Biochemist: How does the starting nanobody sit on its target, an RloB domain-containing protein from Streptosporangiales?

Target: MSGRRSRGSSDLGRRRHTKQEKPRILIVTEGLNTEPQYFKGLLHELRATGVEVYRLHVEGIGRDPVRVVKKALVISSEAPAGDEYEQVWCVVDVDDHETLQTALSAARRASINVAVSNPCFEVWLLWHFTDHRSHVNQVTLKRKLRDFGVHGKNLPADFPYAEYTSAMTRAEACGPSDDFQLPANPSSSVGRLTRMLTR

Starting nanobody: QVQLVESGGGLVQPRGSLRLSCAASGFISSIFFISWYRQAPGKEREMVSTIILLLNRTNYSDSVKGRFTISRDNAKNTVYLHMNSLKPEDTAVYYCNAFTEYGSPWGQGTQVTVSS

A model of the two together, with the target as the first chain:
């Protein structure tokens, strides 16, 4: 018997009492600090602007892409029945690609989405501030980011999360990126994930 | 260390059925998922089906959807590939592969031949 509990779906319960929850999304990242902070900060930005957001679980691993995929499988298996993750994403760099191809193959077989940044996630961060299309390495990216006040492993409180739309445009200008293929330098498919999160 | 042994291959008529077995031994608890692959002469090895043991979920390549079913028997540590509505195009050596904590071992393969 459960009659409907959706009695005040519009006026009464829309902010405080609504039981309508967006699906859970798991994001497992190669980096321990920067990537998790980025996605949590982006979520806060989206919520503050009135966008209804997914329930995110973000976990940084600090190890190679294969271990990121393995951890995503373990975390997914621990979800309670009836509250499984709708999508699972692994966020990895090309910079250490000894295991990248193995990770991409495993993710494809397990239906896990992968966002790859070449050479590393910092190129996606840089595109929040400025365009860059020429070949670049991790050291140079970190130096360029310091010019915009991004130093060390923590994002500044005033990081411009809202510029993710500019980052998507700049990433696309570097050429298309395909799931499960080794991307060109520079590139990032993180924009596929941010597009999914902002629907 | 995980070892995989395939069995159940053979000669079968078109539209026939066959069940392949992939028996796992060794560090079975380290296995995340098991996949069936096949390789026809002169072609690349291709994924056919995967069972993700931690999630109890399955997937299939488009060429076998609706005809093949992957399943497991935990008591026997065995994964099966149930093949129905077989076609000459399904003729290949079938291999199982495990994705494990410590590596991705292959079995030695079992031949499936669908006569035309």
């Amino acid at each position: 018997m459960s009659g409907r509990r959706s009695r005040g779906s519009s006026d009464l319960g829309r902010r405080r009492h609504t039981k309508q929850e967006k699906p859970r999304i798991l994001i497992v990242t190669e980096g321990l600090n920067t990537e998790p902070q980025y996605f949590k900060g982006l979520l806060h930005e989206l919520r503050a602007t009135g966008v209804e957001v997914y329930r995110l679980h973000v976990e940084g691993i600090g190890r190679d892409p294969v271990r990121v995929v393995k951890k995503a499988l373990v975390i997914s298996s621990e979800a309670p029945a009836g509250d499984e993750y709708e999508q699972v994403w692994c966020v990895v760099d090309v910079d250490d690609h000894e295991t990248l191809q193995t990770a991409l193959s495993a993710a494809r077989r397990a239906s896990i989405n992968v966002a790859v940044s070449n050479p590393c996630f910092e190129v996606w961060l840089l595109w929040h501030f400025t365009d860059h299309r020429s070949h670049v390495n991790q050291v140079t990216l970190k130096r360029k980011l310091r010019d915009f006040g991004v130093h060390g492993k923590n994002l500044p409180a005033d990081f411009p999360y809202a510029e993710y739309t500019s980052a998507m445009t700049r990433a696309e200008a570097c050429g298309p990126s395909d799931d499960f293929q080794l991307p060109a330098n520079p590139s990032s498919s993180v924009g596929r994930l941010t597009r999914m999160l902002t629907r | 260390q995980v070892q995989l042994v395939e069995s159940g291959g053979g000669l079968v008529q078109p539209r026939g059925s066959l069940r392949l077995s992939c028996a796992a031994s060794g560090f079975i608890s380290s296995i995340f998922f098991i996949s069936w692959y096949r390789q026809a002469p002169g072609k690349e090895r291709e994924m056919v089906s995967t069972i993700i043991l931690l999630l109890n979920r399955t997937n299939y390549s488009d060429s076998v959807k609706g005809r093949f079913t992957i399943s497991r028997d935990n008591a026997k540590n065995t994964v099966y590939l149930h093949m129905n509505s077989l076609k000459p195009e399904d003729t290949a050596v079938y291999y199982c592969n495990a994705f494990t904590e410590y590596g991705s071992p292959w079995g030695q393969g079992t031949q499936v031949t669908v006569s035309s």

Structural biologist: The structures and binding effects here are all predicted, not measured. Numbering runs sequentially along each chain, without an antibody scheme.

The nanobody covers a helical patch. Its CDR1 residues F32 and F33 meet target L73, while L54 and L55 in CDR2 reach target L73, V74, S76 and S77. In CDR3, F99 lies against target V66, K70 and A106. Binder Y37, N59 and N97 hydrogen-bond to target R109.

Biochemist: What does S to L at position 35 do?

Structural biologist: This CDR1 serine only grazes target R109. The mutant ranks lower, so the starting sequence remains the working design. Leucine also just brushes R109, but the nanobody shifts and its N59 and N97 lose their hydrogen bonds to that arginine. Leucine may be too bulky here.

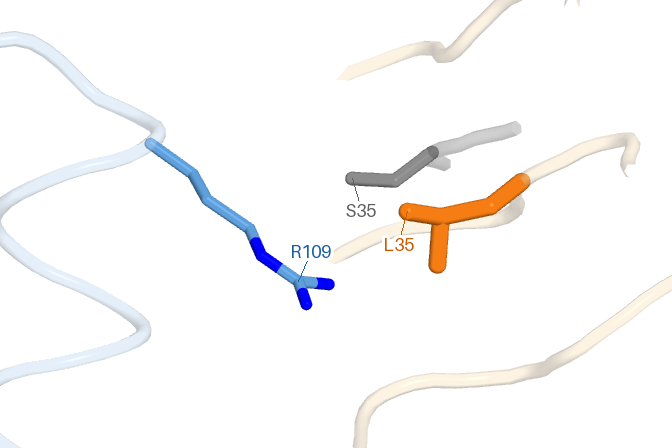
S to L at position 35 beside target R109, with the old side chain gray, the new one orange and target residues blue. Throughout, dashed lines are the polar contacts of just the one model drawn; some don't hold up in repeat predictions, and the text doesn't count them.

Biochemist: And F to L at position 33?

Structural biologist: The ring contacts target L73, A106, R109 and A110. The modelled interface improves, and L33 joins the working design. Leucine keeps only A106 and R109, so perhaps a smaller side chain fits more comfortably.

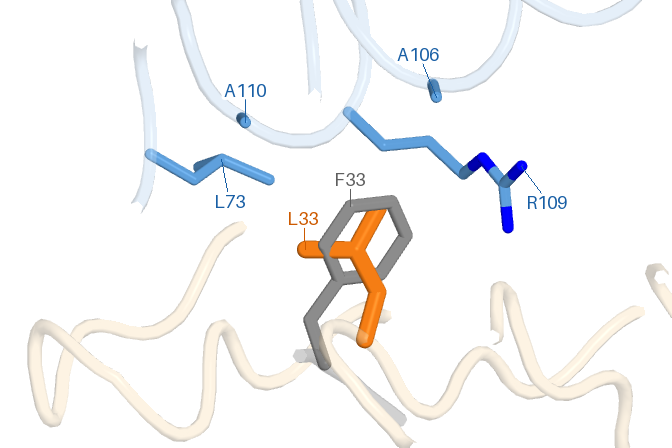
F to L at position 33, with target L73, A106, R109 and A110.

Biochemist: What about F to Y at position 32?

Structural biologist: In the working design, F32 touches target K70, L73 and V74. The mutation is predicted to improve binding and is kept. Tyrosine retains K70 and L73. Its hydroxyl may suit a partly exposed site, though no new contact explains the gain.

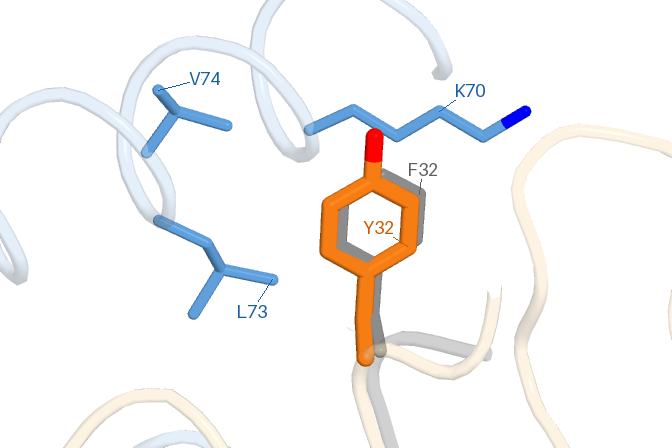
F to Y at position 32, with target K70, L73 and V74.

Biochemist: How does E to D at position 101 fare?

Structural biologist: This CDR3 glutamate forms a salt bridge with target R67 and a backbone hydrogen bond to target K70. The mutant ranks about the same, so E101 stays. The shorter aspartate keeps only the backbone bond, suggesting that the R67 bridge adds little.

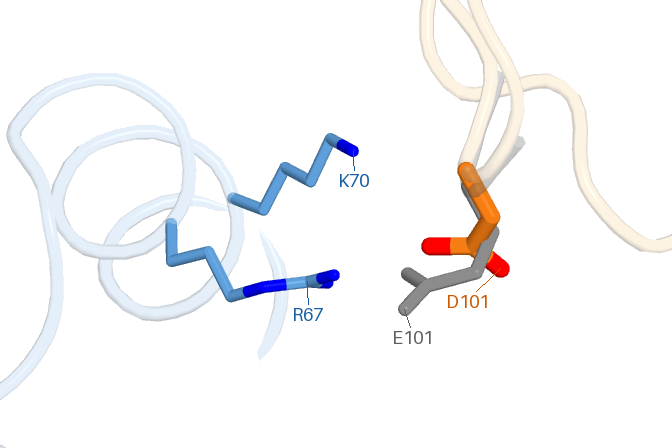
E to D at position 101, with target R67 and K70.

Biochemist: Suppose E to D at position 101 comes with T to S at position 100 and S to T at position 104?

Structural biologist: E101 has those same contacts, T100 bonds to target K70 through the backbone, and S104 has no steady partner. This CDR3 mutant ranks higher and becomes the working design. D101 now makes a salt bridge with K70, S100 keeps the backbone bond, and T104 skims target T102. The neighbors may help aspartate reach the lysine, but no single mutation can take the credit.

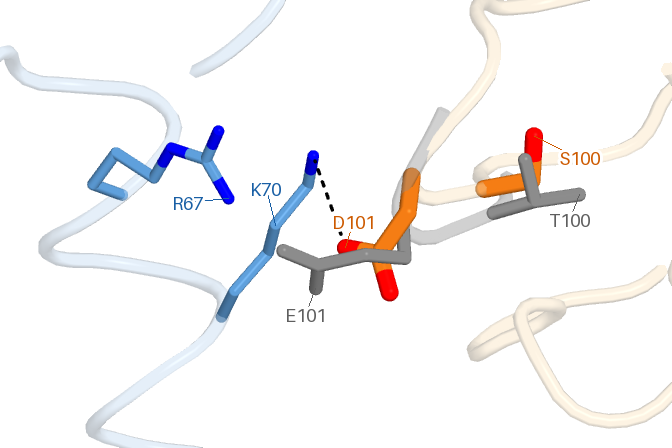
E to D at position 101 and T to S at position 100, with target R67 and K70.

Biochemist: What about L to F at position 33, S to G at position 100 and D to T at position 101?

Structural biologist: L33 touches target A106 and R109, while S100 and D101 engage target K70. The modelled interface deteriorates sharply, and none is kept. F33 regains target L73 and A110, and G100 and T101 make backbone bonds to K70. However, the salt bridge disappears, binder M47 and T50 leave R109, and binder N59 loses its bond to target S111. Any of these losses could contribute.

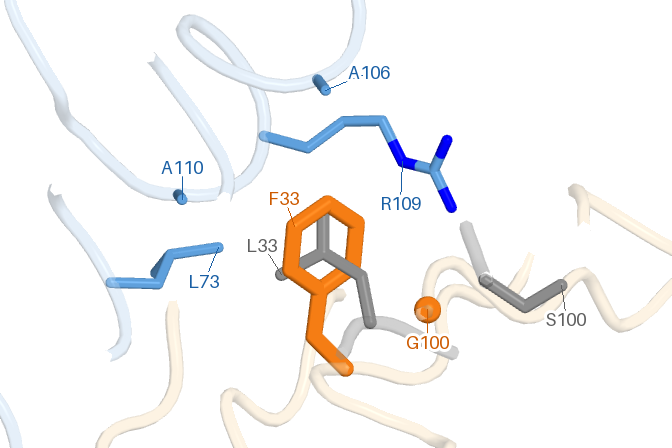
L to F at position 33 and S to G at position 100, with target L73, A106, R109 and A110.

Biochemist: And F to W at position 99?

Structural biologist: F99 nestles among target V66, V69, K70, T102 and A106. The mutant ranks far lower and is dropped. Tryptophan trades T102 for L73, and binder N97 gains a backbone bond to target R109, but binder Y32, L33 and Y37 lose interactions. The larger ring probably crowds its neighbors.

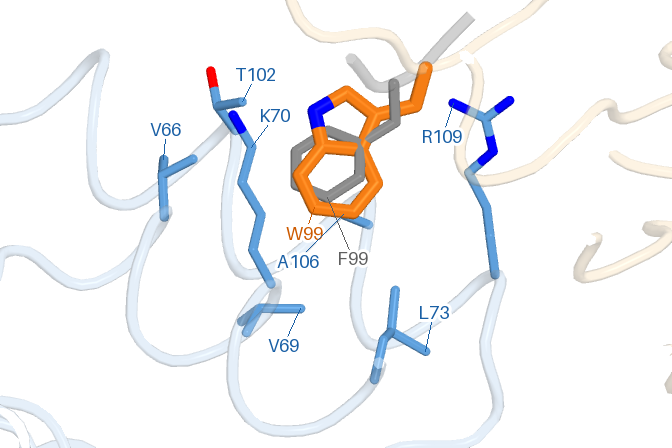
F to W at position 99, with target V66, V69, K70, L73, T102, A106 and R109.

Biochemist: What happens with D to Q at position 101?

Structural biologist: Aspartate pairs with target K70. Replacing it is predicted to impair binding, so it stays. Neutral glutamine offers only a backbone bond to K70, which suggests that the charge pairing matters.

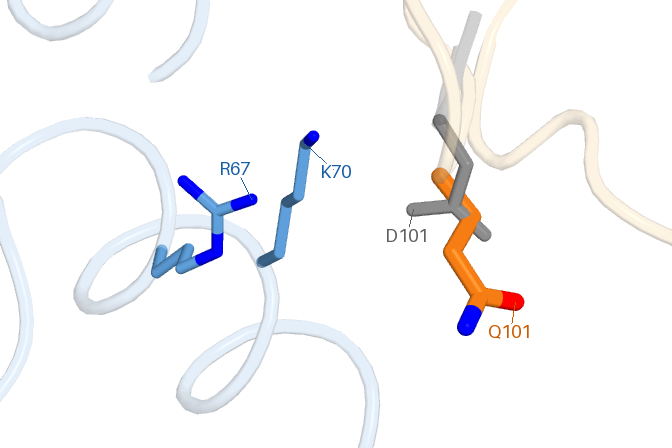
D to Q at position 101, with target R67 and K70.

Biochemist: How about Y to Q at position 32?

Structural biologist: Tyrosine rests against target K70 and L73. The modelled interface deteriorates greatly, and Y32 is retained. Glutamine touches the same residues, so the contacts alone don't explain it. An aromatic ring may cover leucine and the lysine's hydrocarbon stem better.

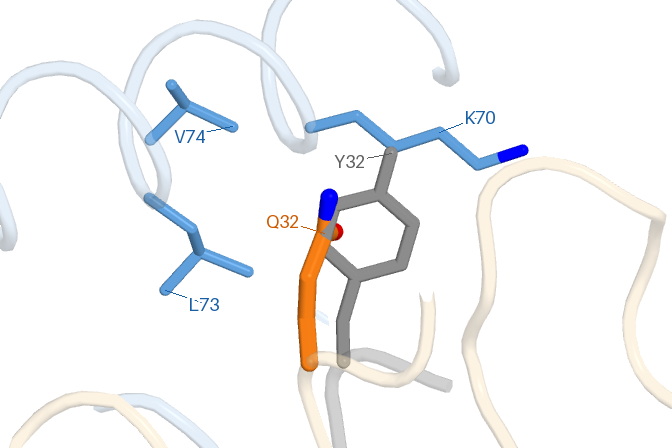
Y to Q at position 32, with target K70, L73 and V74.

Biochemist: And L to Y at position 55?

Structural biologist: Leucine lies against target S76 and S77. The mutant ranks lower and is set aside. Tyrosine keeps both contacts, but binder L33 leaves target A106 and binder Y37 loses its bond to target R109. Accommodating the ring may disturb the interface elsewhere.

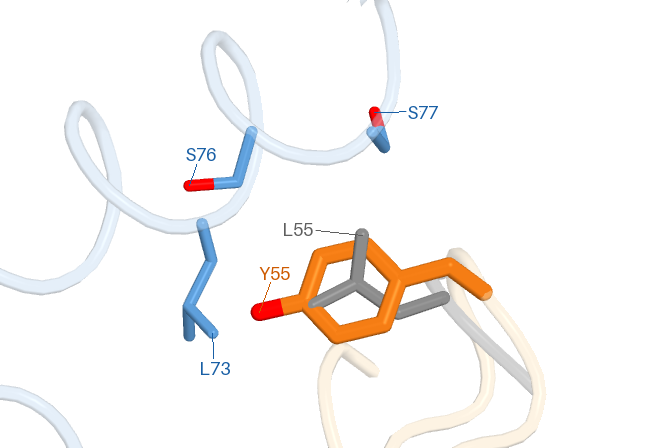
L to Y at position 55, with target L73, S76 and S77.

Biochemist: What does D to S at position 101 do?

Structural biologist: It replaces the salt-bridge partner of target K70. The mutation is predicted to impair binding and isn't kept. Serine scarcely reaches K70, and binder Y37 loses its bond to target R109. As with glutamine, the missing charge is a likely cause.

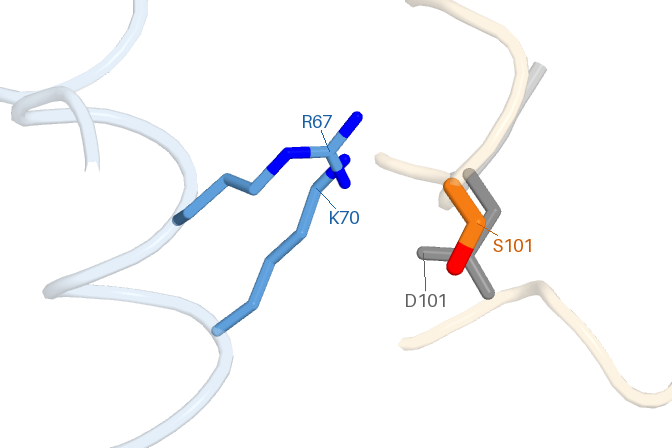
D to S at position 101, with target R67 and K70.

Biochemist: What about S to T at position 35?

Structural biologist: In the working design, S35 hydrogen-bonds to target R109. The ranking is essentially unchanged, so serine stays. Threonine keeps the bond and also leans against the arginine. A small side chain with a hydroxyl seems sufficient.

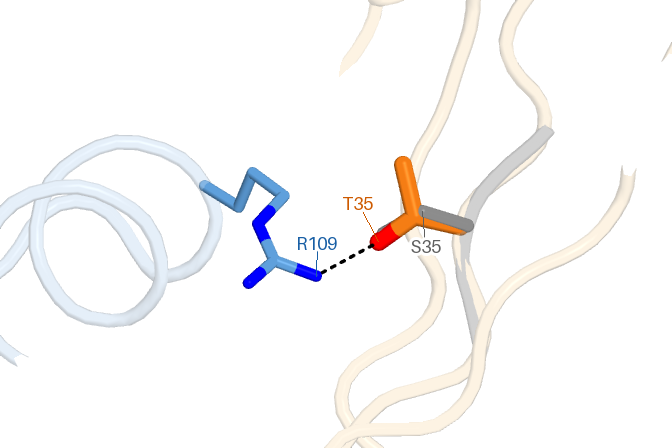
S to T at position 35, with target R109.

Biochemist: How does F to E at position 99 fare?

Structural biologist: The ring covers the largely nonpolar patch around target V66, V69 and A106. The mutation is predicted to impair binding severely, and F99 remains. Glutamate keeps A106 and forms a salt bridge with target R109, while binder L33, Y37 and M47 lose interactions with that arginine. The bridge apparently cannot repay the lost packing.

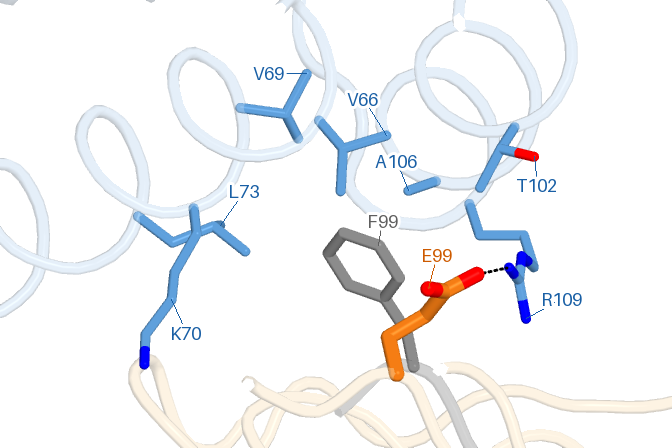
F to E at position 99, with target V66, V69, K70, L73, T102, A106 and R109.

Biochemist: And Y to F at position 32, T to A at position 50 and L to R at position 54?

Structural biologist: On the target, Y32 touches K70 and L73, T50 in CDR2 touches R109, and L54 touches L73 and V74. The mutant ranks much lower and is discarded. F32 adds V74 and A50 keeps R109, but R54 moves to target S77. Losing leucine's hydrophobic cover may be costly, although the mutations' effects can't be separated.

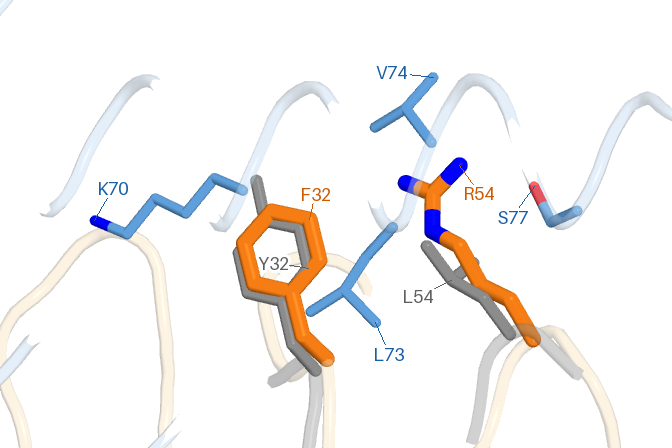
Y to F at position 32 and L to R at position 54, with target K70, L73, V74 and S77.

Biochemist: What about L to S at position 33, T to Y at position 50 and L to W at position 55?

Structural biologist: L33 meets target A106 and R109, T50 meets R109, and L55 meets target S76 and S77. The modelled interface deteriorates markedly, so the working design stands. The nanobody docks differently, with S33 at target H44, Y50 at target H44 and A48, and W55 at target P156 and A157. Together, the mutations probably spoil the fit to the original patch.

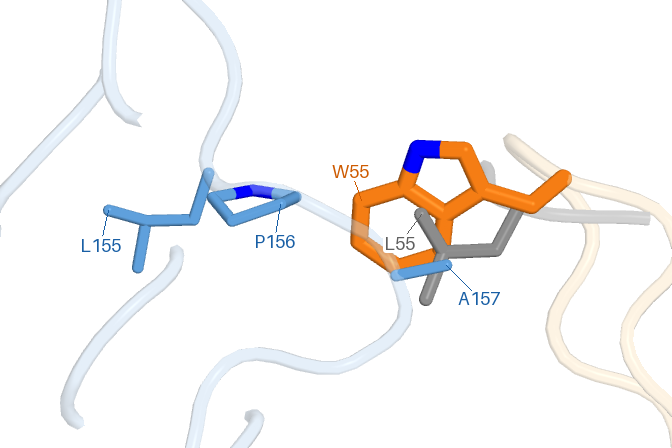
L to W at position 55, with the old binder laid onto the new pose beside target L155, P156 and A157.

Biochemist: Which design is best overall?

Structural biologist: The one carrying Y32, L33, S100, D101 and T104. It ranks far higher than the start, and its interface is predicted with confidence.

Final nanobody: QVQLVESGGGLVQPRGSLRLSCAASGFISSIYLISWYRQAPGKEREMVSTIILLLNRTNYSDSVKGRFTISRDNAKNTVYLHMNSLKPEDTAVYYCNAFSDYGTPWGQGTQVTVSS

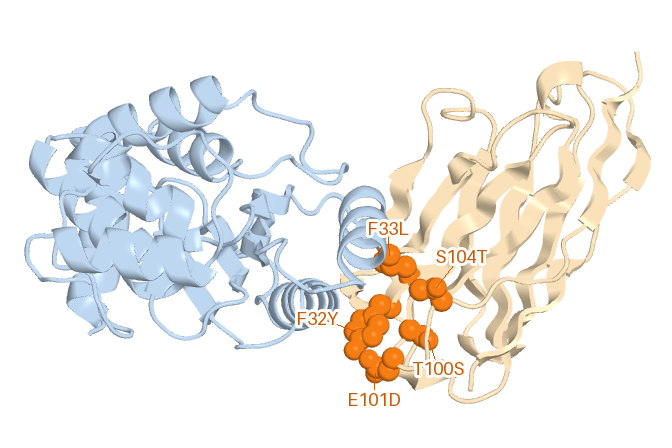
The final complex, with the target pale blue, the binder pale orange and side chains that differ from the start as orange spheres.

Biochemist: So what does this target want from a binder?

Structural biologist: The predictions favor well-sized hydrophobic side chains on the helical patch: phenylalanine at binder position 99, tyrosine at 32, and leucines at 33, 54 and 55. They favor aspartate at 101, alongside S100 and T104, to pair with target K70. Target R109 is held by hydrogen bonds from binder Y37, N59, N97 and a serine or threonine at 35, with binder M47 and T50 resting against it.

They disfavor larger side chains at 35, 55 or 99, such as leucine, tyrosine and tryptophan respectively, as well as a charge at 99, losing the ring at 32, or neutralizing 101.